User: Which surface does this 86-residue minibinder cover on the Piscirickettsia response regulator of citrate/malate metabolism?

Target: MKTIIFIESDKDDAKVFQEVFNQSKTIDCKLLIEDNAEEVFQLLSNGVIEVDLLVLDMSQRKINPHCLLKKIKDDLKEDCPYILVMGESIAELSVESAYREGADCYLIKPEITSRYQEIIYHLENYLVEKKQIPAELNLIDQHKNIA

Starting binder: MSIKEAYEILVEDGRKIEGVEVESGEVGEMYVVQFNVKKLTFEILEKIYDAIQKLEKLANVEALIYINPKPGFAASIIAEIPKKPQ

Backbone model:
């Protein structure tokens, strides 16, 4: 069974994400929601928990993500989960810094929590297909009708 | 303005931004625009973000915005726009 962990300090957002996940999931996967990134990283590093996908919300924190991401990459190496980071703004040079330290994808956290359904869809597609979130467009097929 | 019309404007607006290569298409219930940037500068990011915000106002929707690594580019900024009103 595949496992997603969502690290979110905003209790209202965490509750909505859990509710949308329960209503939207289409594969056999487990969601863990925690509010303390350091505790989660300790549990992962010690092998107490294993996850396939980590979603880290940094939009509420202005603290250096370097310590958190670098530590998990150093400790787990090839066993590191896919890391999706949610940020507040596209204008931050910290996007580049997060990628250097191990984020696999950066998402600007949506203001409308109903958009969580689309995020969950992409998490599930990663768990099944192991493709980048979101999947890259095919240049040959641009404007091609999917219907 | 319809979401499809706003999406088409975003594609054209992106093509006008110097240093940006645009890919676009439809995936399921989303229009998708990828902005591949050669240099990741605040000016280019601001122009891309402003173009996406223009779409959001014209069509009264919220786009999901991802930033990913892209070989041959400094980054790829991806906007996913729902085909239906929210």
């Amino acid at each position: 069974m595949k496992t997603i962990i969502f690290i979110e300090s905003d209790k209202d957002d965490a509750k909505v994400f859990q509710e949308v996940f329960n209503q939207s999931k289409t594969i056999d996967c487990k969601l863990l929601i925690e509010d303390n990134a350091e505790e989660v990283f300790q549990l992962l590093s010690n092998g107490v928990i294993e996850v396939d996908l980590l979603v880290l919300d940094m939009s509420q924190r202005k603290i250096n993500p370097h310590c958190l991401l670098k530590k998990i990459k150093d400790d787990l190496k090839e066993d590191c989960p896919y890391i999706l980071v949610m940020g507040e703004s596209i204008a931050e040079l910290s996007v580049e810094s997060a990628y250097r330290e191990g984020a696999d994808c950066y998402l600007i956290k949506p203001e409308i929590t109903s958009r969580y359904q689309e995020i969950i869809y992409h998490l599930e597609n990663y768990l099944v297909e192991k493709k980048q979130i979101p999947a890259e467009l095919n240049l040959i097929d641009q404007h091609k009708n999917i219907a | 303005m319809s979401i499809k019309e706003a999406y088409e404007i975003l594609v054209e607006d992106g093509r006008k931004i110097e240093g940006v290569e645009v890919e676009s298409g439809e995936v399921g219930e989303m229009y998708v625009v990828q902005f591949n940037v050669k240099k990741l500068t605040f000016e280019i990011l601001e122009k891309i973000y402003d173009a996406i915000q223009k779409l959001e106002k014209l069509a009264n929707v919220e786009a999901l915005i991802y930033i990913n690594p892209k070989p041959g580019f400094a980054a790829s900024i991806i906007a996913e726009i729902p085909k239906k009103p929210q």

Expert: It covers the target strand from C105 to I108, the neighbouring helices and the loop around P134. The binder's third strand pairs with that target strand, backbone to backbone. All structures and binding outcomes here are predictions, with no measurements behind them.

User: Each candidate builds on the best design so far, the incumbent. Characterise the effect of Y66R and Q86R on binding.

Expert: Predicted binding suffers greatly, and no reliable pose emerges. Binder Y66 ordinarily rests against target C105, L107, I133 and P134, while Q86 is peripheral. A charge in that nonpolar patch is the likelier cause.

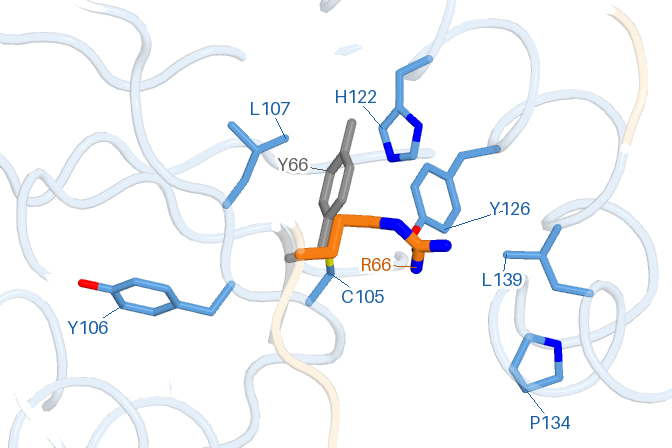
Y66R near target C105, L107 and P134, with the old side chain gray, the new one orange and target residues blue. Each close-up shows one of several predicted models, with close polar atoms joined by dashes; the text counts only contacts that most of the models share.

User: Do F42Y, L64I and P82Y improve binding?

Expert: No, modelled binding is worse. Binder I64 trades target P110 for E118, and nearby binder E62 loses its hydrogen bond to target E111's backbone. Both tyrosines add contacts, apparently without compensating.

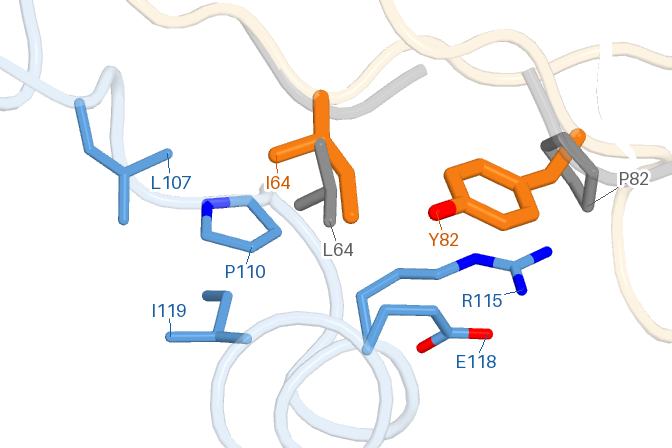
L64I and P82Y beside target P110, R115 and E118.

User: Predict which way I65M and I67M shift affinity.

Expert: Downward; affinity likely drops sharply. The binder's isoleucines pair with target I108 and Y106, and I67 also touches target I90 and V95. With methionines the placement is uncertain, perhaps because flexible side chains support the strand less well.

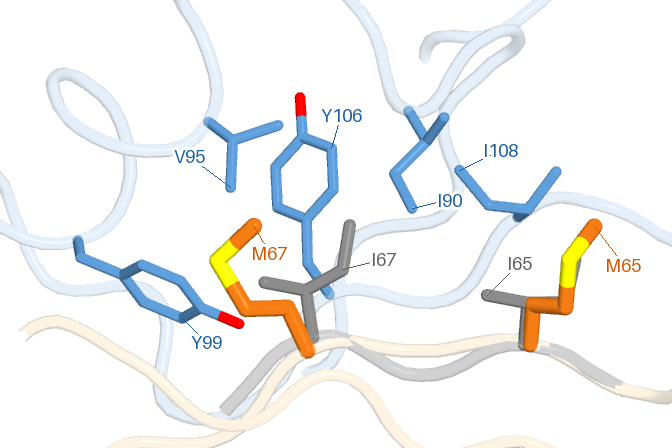
I65M and I67M overlaid on the incumbent's pose, near target V95, Y106 and I108.

User: What is the effect of E23V, E62L and L64E?

Expert: Very unfavourable for predicted binding, with no dependable pose. Leucine cannot reproduce binder E62's hydrogen bonds to the backbone of target E111 and I112, and L64E puts charge where leucine meets target P110. Either could matter, as could E23V beside target L139.

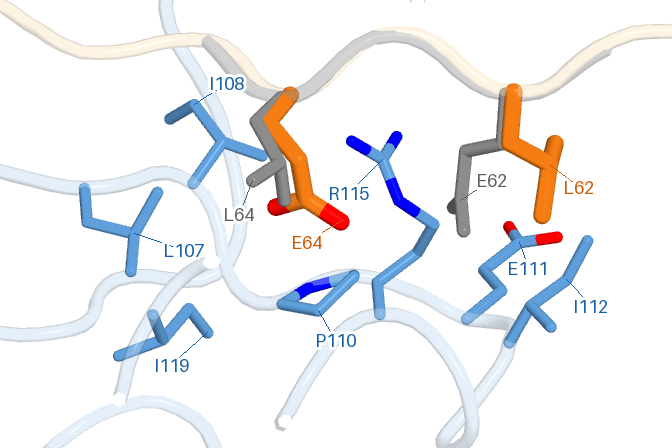
E62L and L64E overlaid on the incumbent's pose, near target P110, E111 and I112.

User: Do Y49H, I65L and N68H help?

Expert: No, computed binding is far worse. The binder sits differently, with H49 at target K30, L65 pairing with target I33 instead of I108, and H68 bonding to target E39. No single replacement can be blamed.

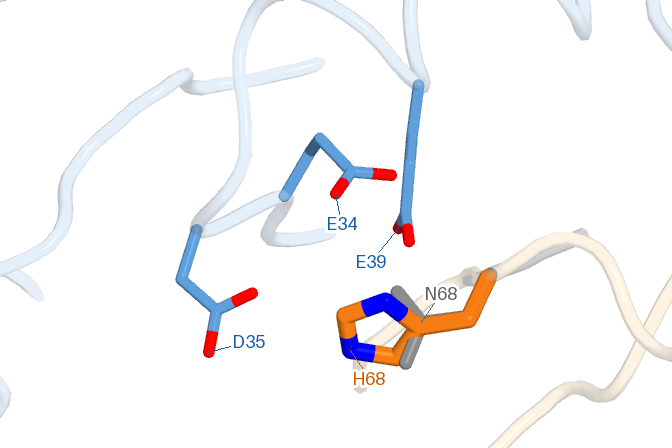
N68H, with the binders overlaid, near target E34, D35 and E39.

User: Where do E23M and M30E take affinity?

Expert: Upward; affinity likely rises, and this candidate becomes the incumbent. Binder M30 only grazes target R115 and E118, whereas E30 forms a salt bridge with R115, despite E118's like charge. Binder position 23 moves from target L139 to L137. Both replacements plausibly suit their surroundings, one polar and one nonpolar, but their contributions are inseparable.

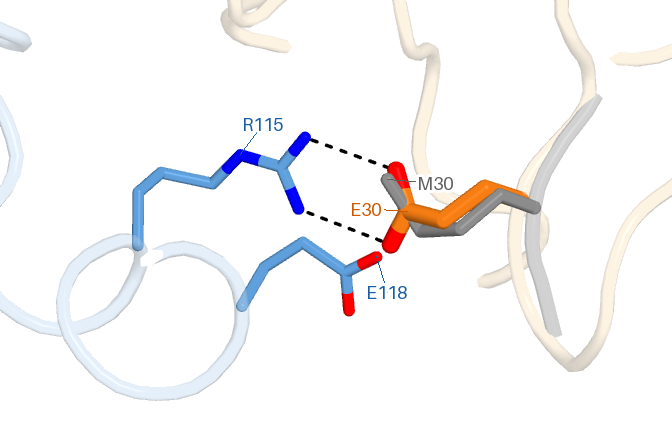
M30E beside target R115 and E118.

User: Characterise E80D with Q86H.

Expert: Unfavourable: predicted binding suffers. Both binder positions keep their hydrogen bonds, but the shorter D80 stops packing against target H122, and H86 loses target I112. Reduced packing may explain it.

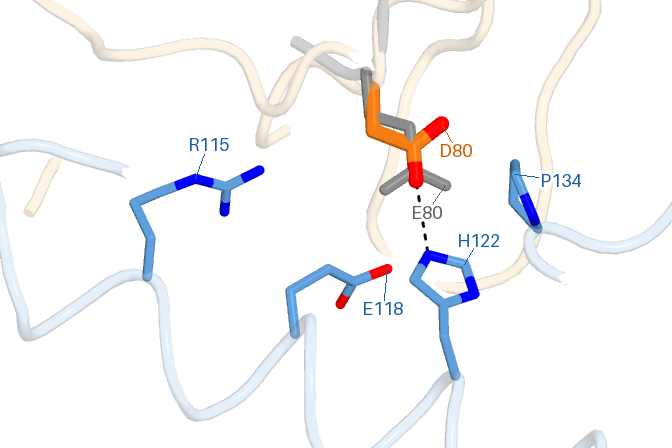
E80D near target R115, E118 and H122.

User: Do M23I and L64F improve binding?

Expert: No, modelled binding is much worse, without a settled pose. Binder L64 nestles among target L107, P110, R115, E118 and I119, where a ring may not fit. M23I, beside target L137, could also contribute.

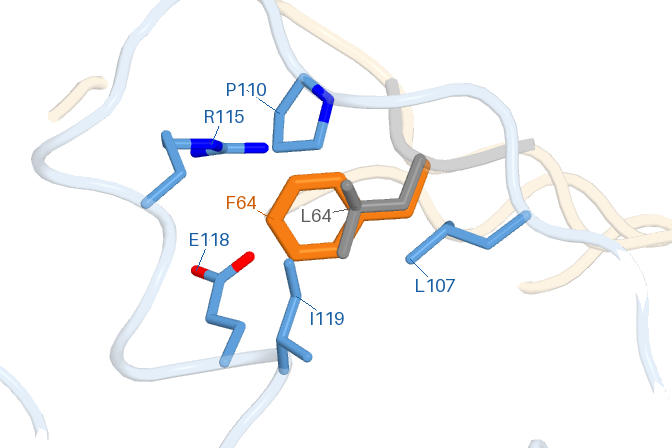
L64F among target L107, P110 and I119.

User: Predict the direction for L64I and I67L.

Expert: Steeply downward in expected affinity, with placement unresolved. Both replacements preserve size but move a branch point, at binder positions facing target P110 and Y106 respectively. This strand seems to need shape as well as hydrophobicity.

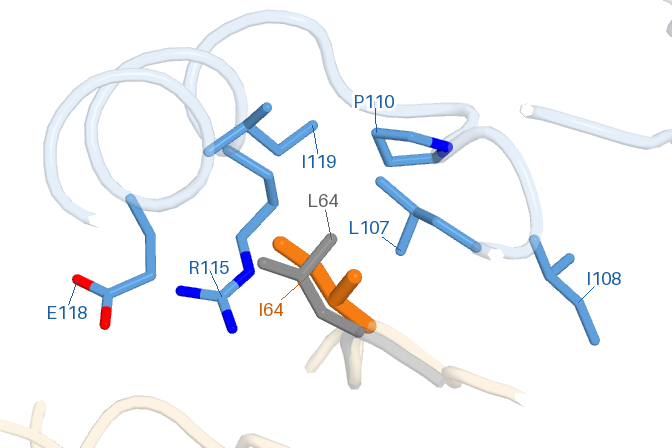
L64I overlaid on the incumbent's pose, near target L107, P110 and I119.

User: How do E8R and L64F affect binding?

Expert: Predicted binding suffers badly, and no convincing complex forms. Binder E8 has no stable target contact, so this second setback with L64F strengthens the suspicion of crowding around target L107 and I119.

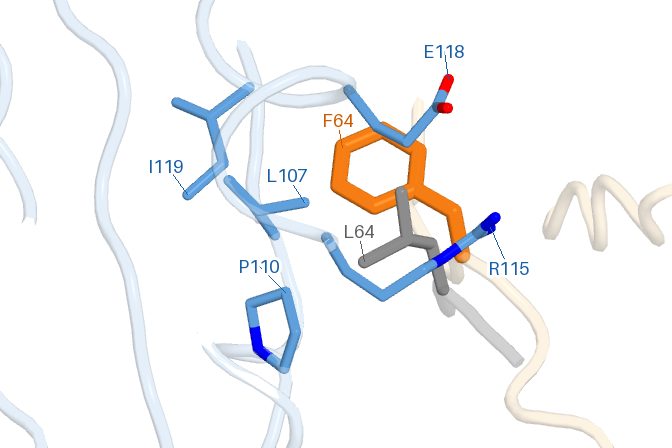
L64F near target L107, R115 and I119.

User: Are L45V and I65T an improvement?

Expert: No, computed binding is far worse, with no trustworthy pose. Binder L45 covers target I90, and I65 covers target I108. Shortening one and making the other polar probably weakens this hydrophobic packing.

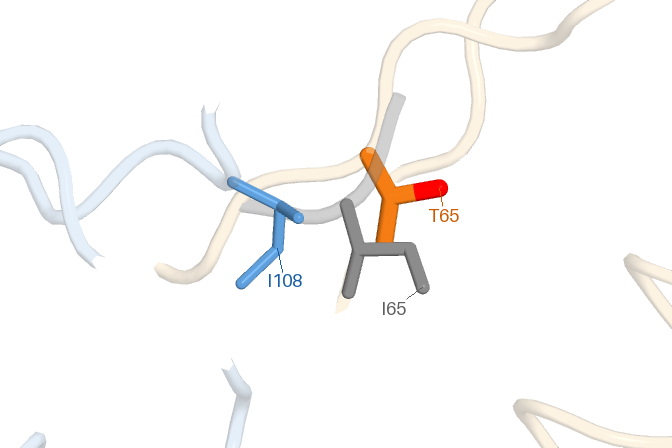
I65T beside target I108.

User: Which way do E26Y and E62L move affinity?

Expert: Downward; it likely falls a long way. Binder Y26 remains marginal. L62 still touches target I112 but loses glutamate's hydrogen bonds to that loop, the more plausible cause. Binder Y66 also loses its bond to target H122.

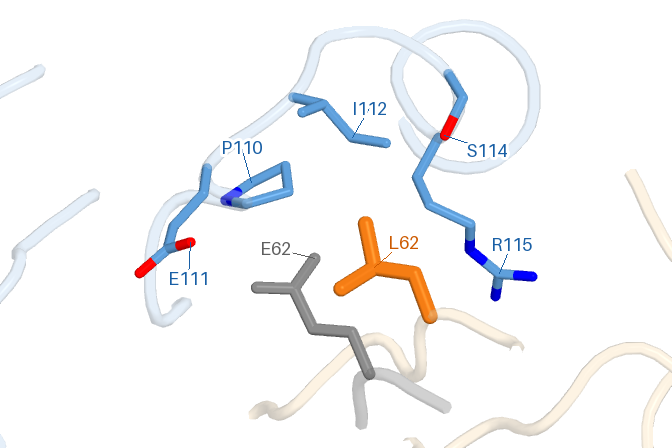
E62L beside target P110, E111 and I112.

User: Characterise E26W with E62K.

Expert: Unfavourable: modelled binding weakens. Binder W26 finds no lasting contact. K62 gains a salt bridge with target E111 but loses the hydrogen bonds to the E111 and I112 backbone, suggesting that charge pairing only partly substitutes.

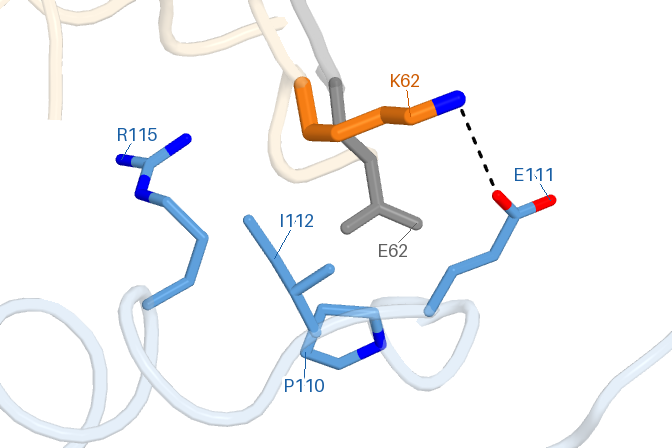
E62K beside target E111, I112 and R115.

User: Do G25N and P82Y improve binding?

Expert: No, predicted binding is much worse. Binder N25 reaches target L137 and L139, and Y82 adds target E118, but the pose shifts and binder E30 loses its salt bridge to target R115. The added bulk may displace the binder.

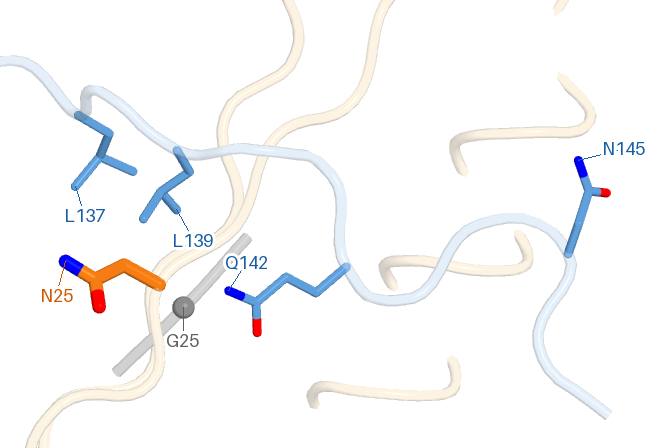
G25N near target L137, L139 and N145.

User: Predict the shift from E30N, F42K and D50S.

Expert: Neither direction; affinity is likely about unchanged, so the incumbent stays. Binder N30 exchanges the salt bridge for a hydrogen bond to target E118, K42 makes a backbone hydrogen bond with target E92, and position 50 remains unengaged. The bridge appears replaceable in this combination.

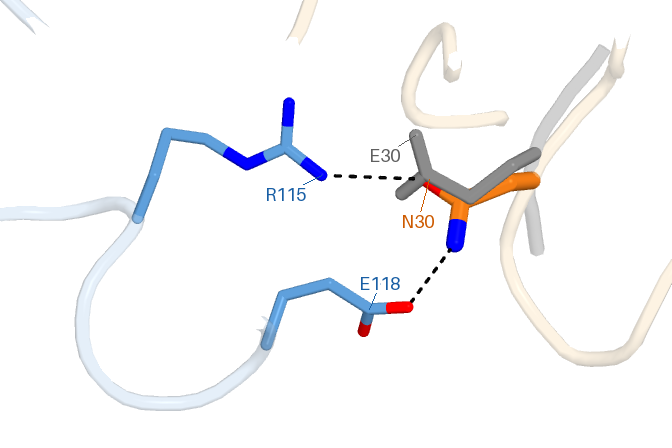
E30N beside target R115 and E118.

User: What effect do E26L and P69I have?

Expert: A strongly unfavourable one on computed binding, leaving the pose undetermined. Binder E26 hardly reaches the target, whereas P69 lies against target Y99. Losing proline's rigidity and its fit against that ring is the likelier problem.

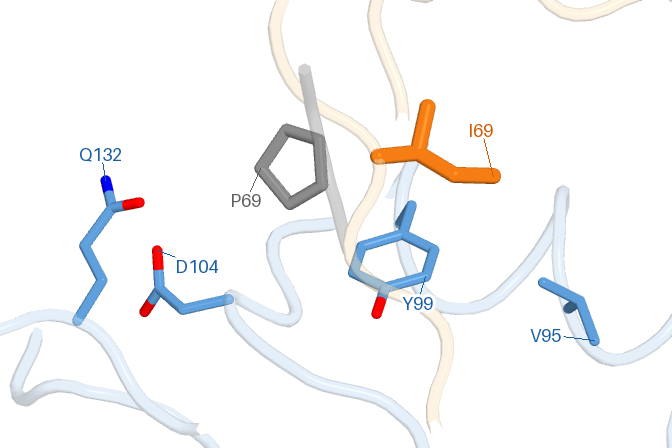
P69I near target V95, Y99 and Q132.

User: Do M23V, E26Q and L64W help?

Expert: No, expected binding is far worse, with no clear placement. Tryptophan probably overfills the space beside target P110 and I119, consistent with the phenylalanine candidates, though it is not tested alone.

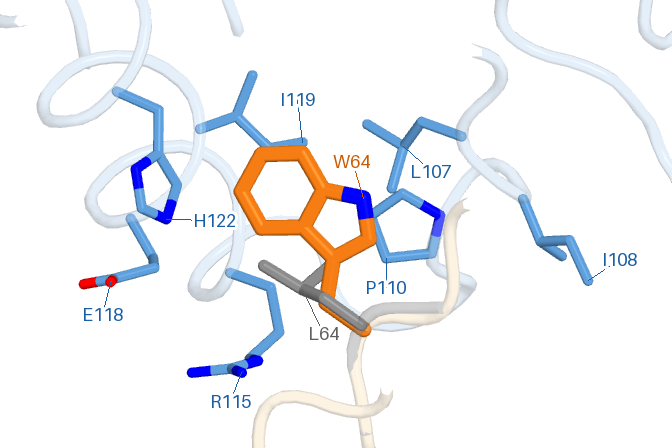
L64W overlaid on the incumbent's pose, near target P110, I119 and H122.

User: Where do E62I and L64V send affinity?

Expert: Downward; it likely drops heavily, and no pose is reliable. Isoleucine cannot supply binder E62's side-chain bonds to the target loop, and valine may underfill the space L64 occupies.

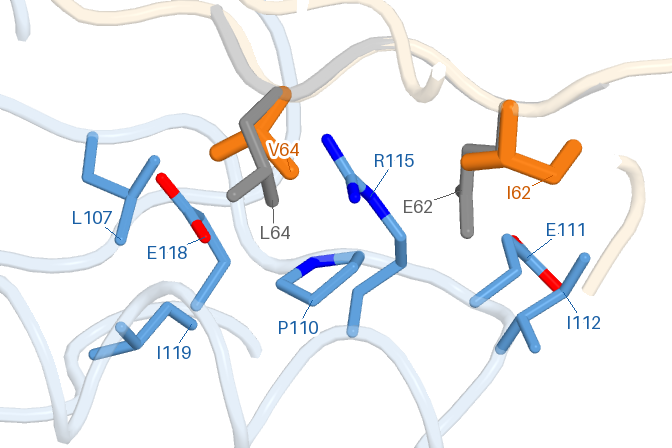
E62I and L64V overlaid on the incumbent's pose, near target P110, E111 and I112.

User: Characterise M23I, F73G and E80Y.

Expert: Favourable: predicted binding improves, and all three are kept. Binder Y80 gives up a hydrogen bond to target H122 but lies against both H122 and P134, with no like charge beside target E118. Binder G73 gains a backbone hydrogen bond to target Y99, while I23 stays on target L137. Any of these may help, and I23's presence further implicates L64F in their earlier pairing.

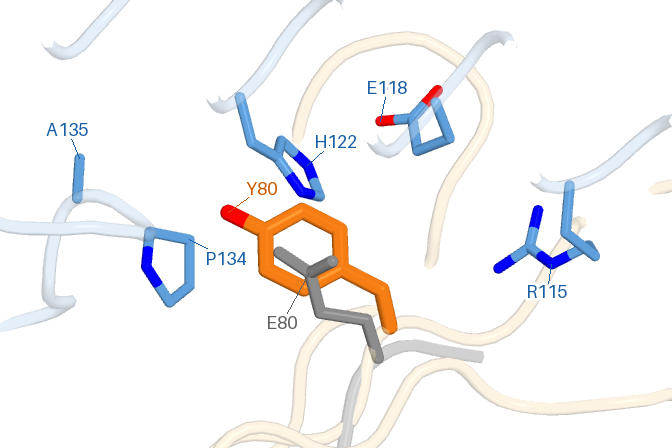
E80Y near target E118, H122 and P134.

User: Which design is best overall?

Expert: That candidate, carrying E23I, M30E, F73G and E80Y relative to the start, is predicted to bind far better than the starting binder, with a confidently modelled interface.

Final binder: MSIKEAYEILVEDGRKIEGVEVISGEVGEEYVVQFNVKKLTFEILEKIYDAIQKLEKLANVEALIYINPKPGGAASIIAYIPKKPQ

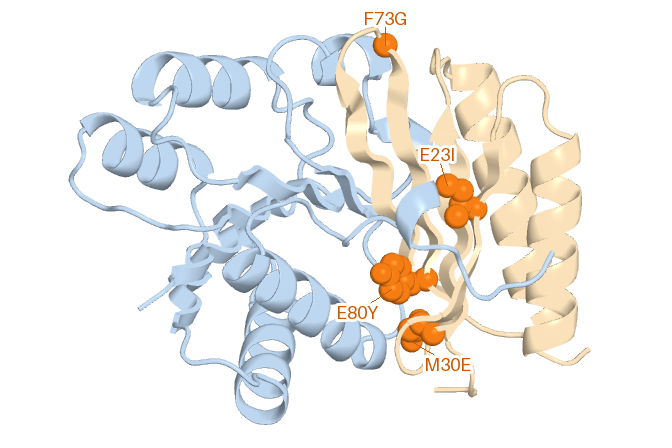
The final complex, with the target pale blue, the binder pale orange and side chains differing from the start as orange spheres.

User: What does this target want from a binder?

Expert: The predictions favour a binder strand paired with target Y106 and I108, with isoleucines at 65 and 67, tyrosine at 66 over the nonpolar patch, and proline at 69 against target Y99. They also favour glutamate at 62 to bond with the target's loop backbone, and leucine at 64.

Around that core, they favour a nonpolar residue at binder position 23 for target L137, a polar one at 30 for target R115 and E118, and tyrosine at 80 together with glycine at 73.

They argue against charge at 64 or 66, resizing or rebranching the strand's hydrophobic side chains, and nonpolar residues at 62. Every candidate combines replacements, so these individual preferences remain inferences.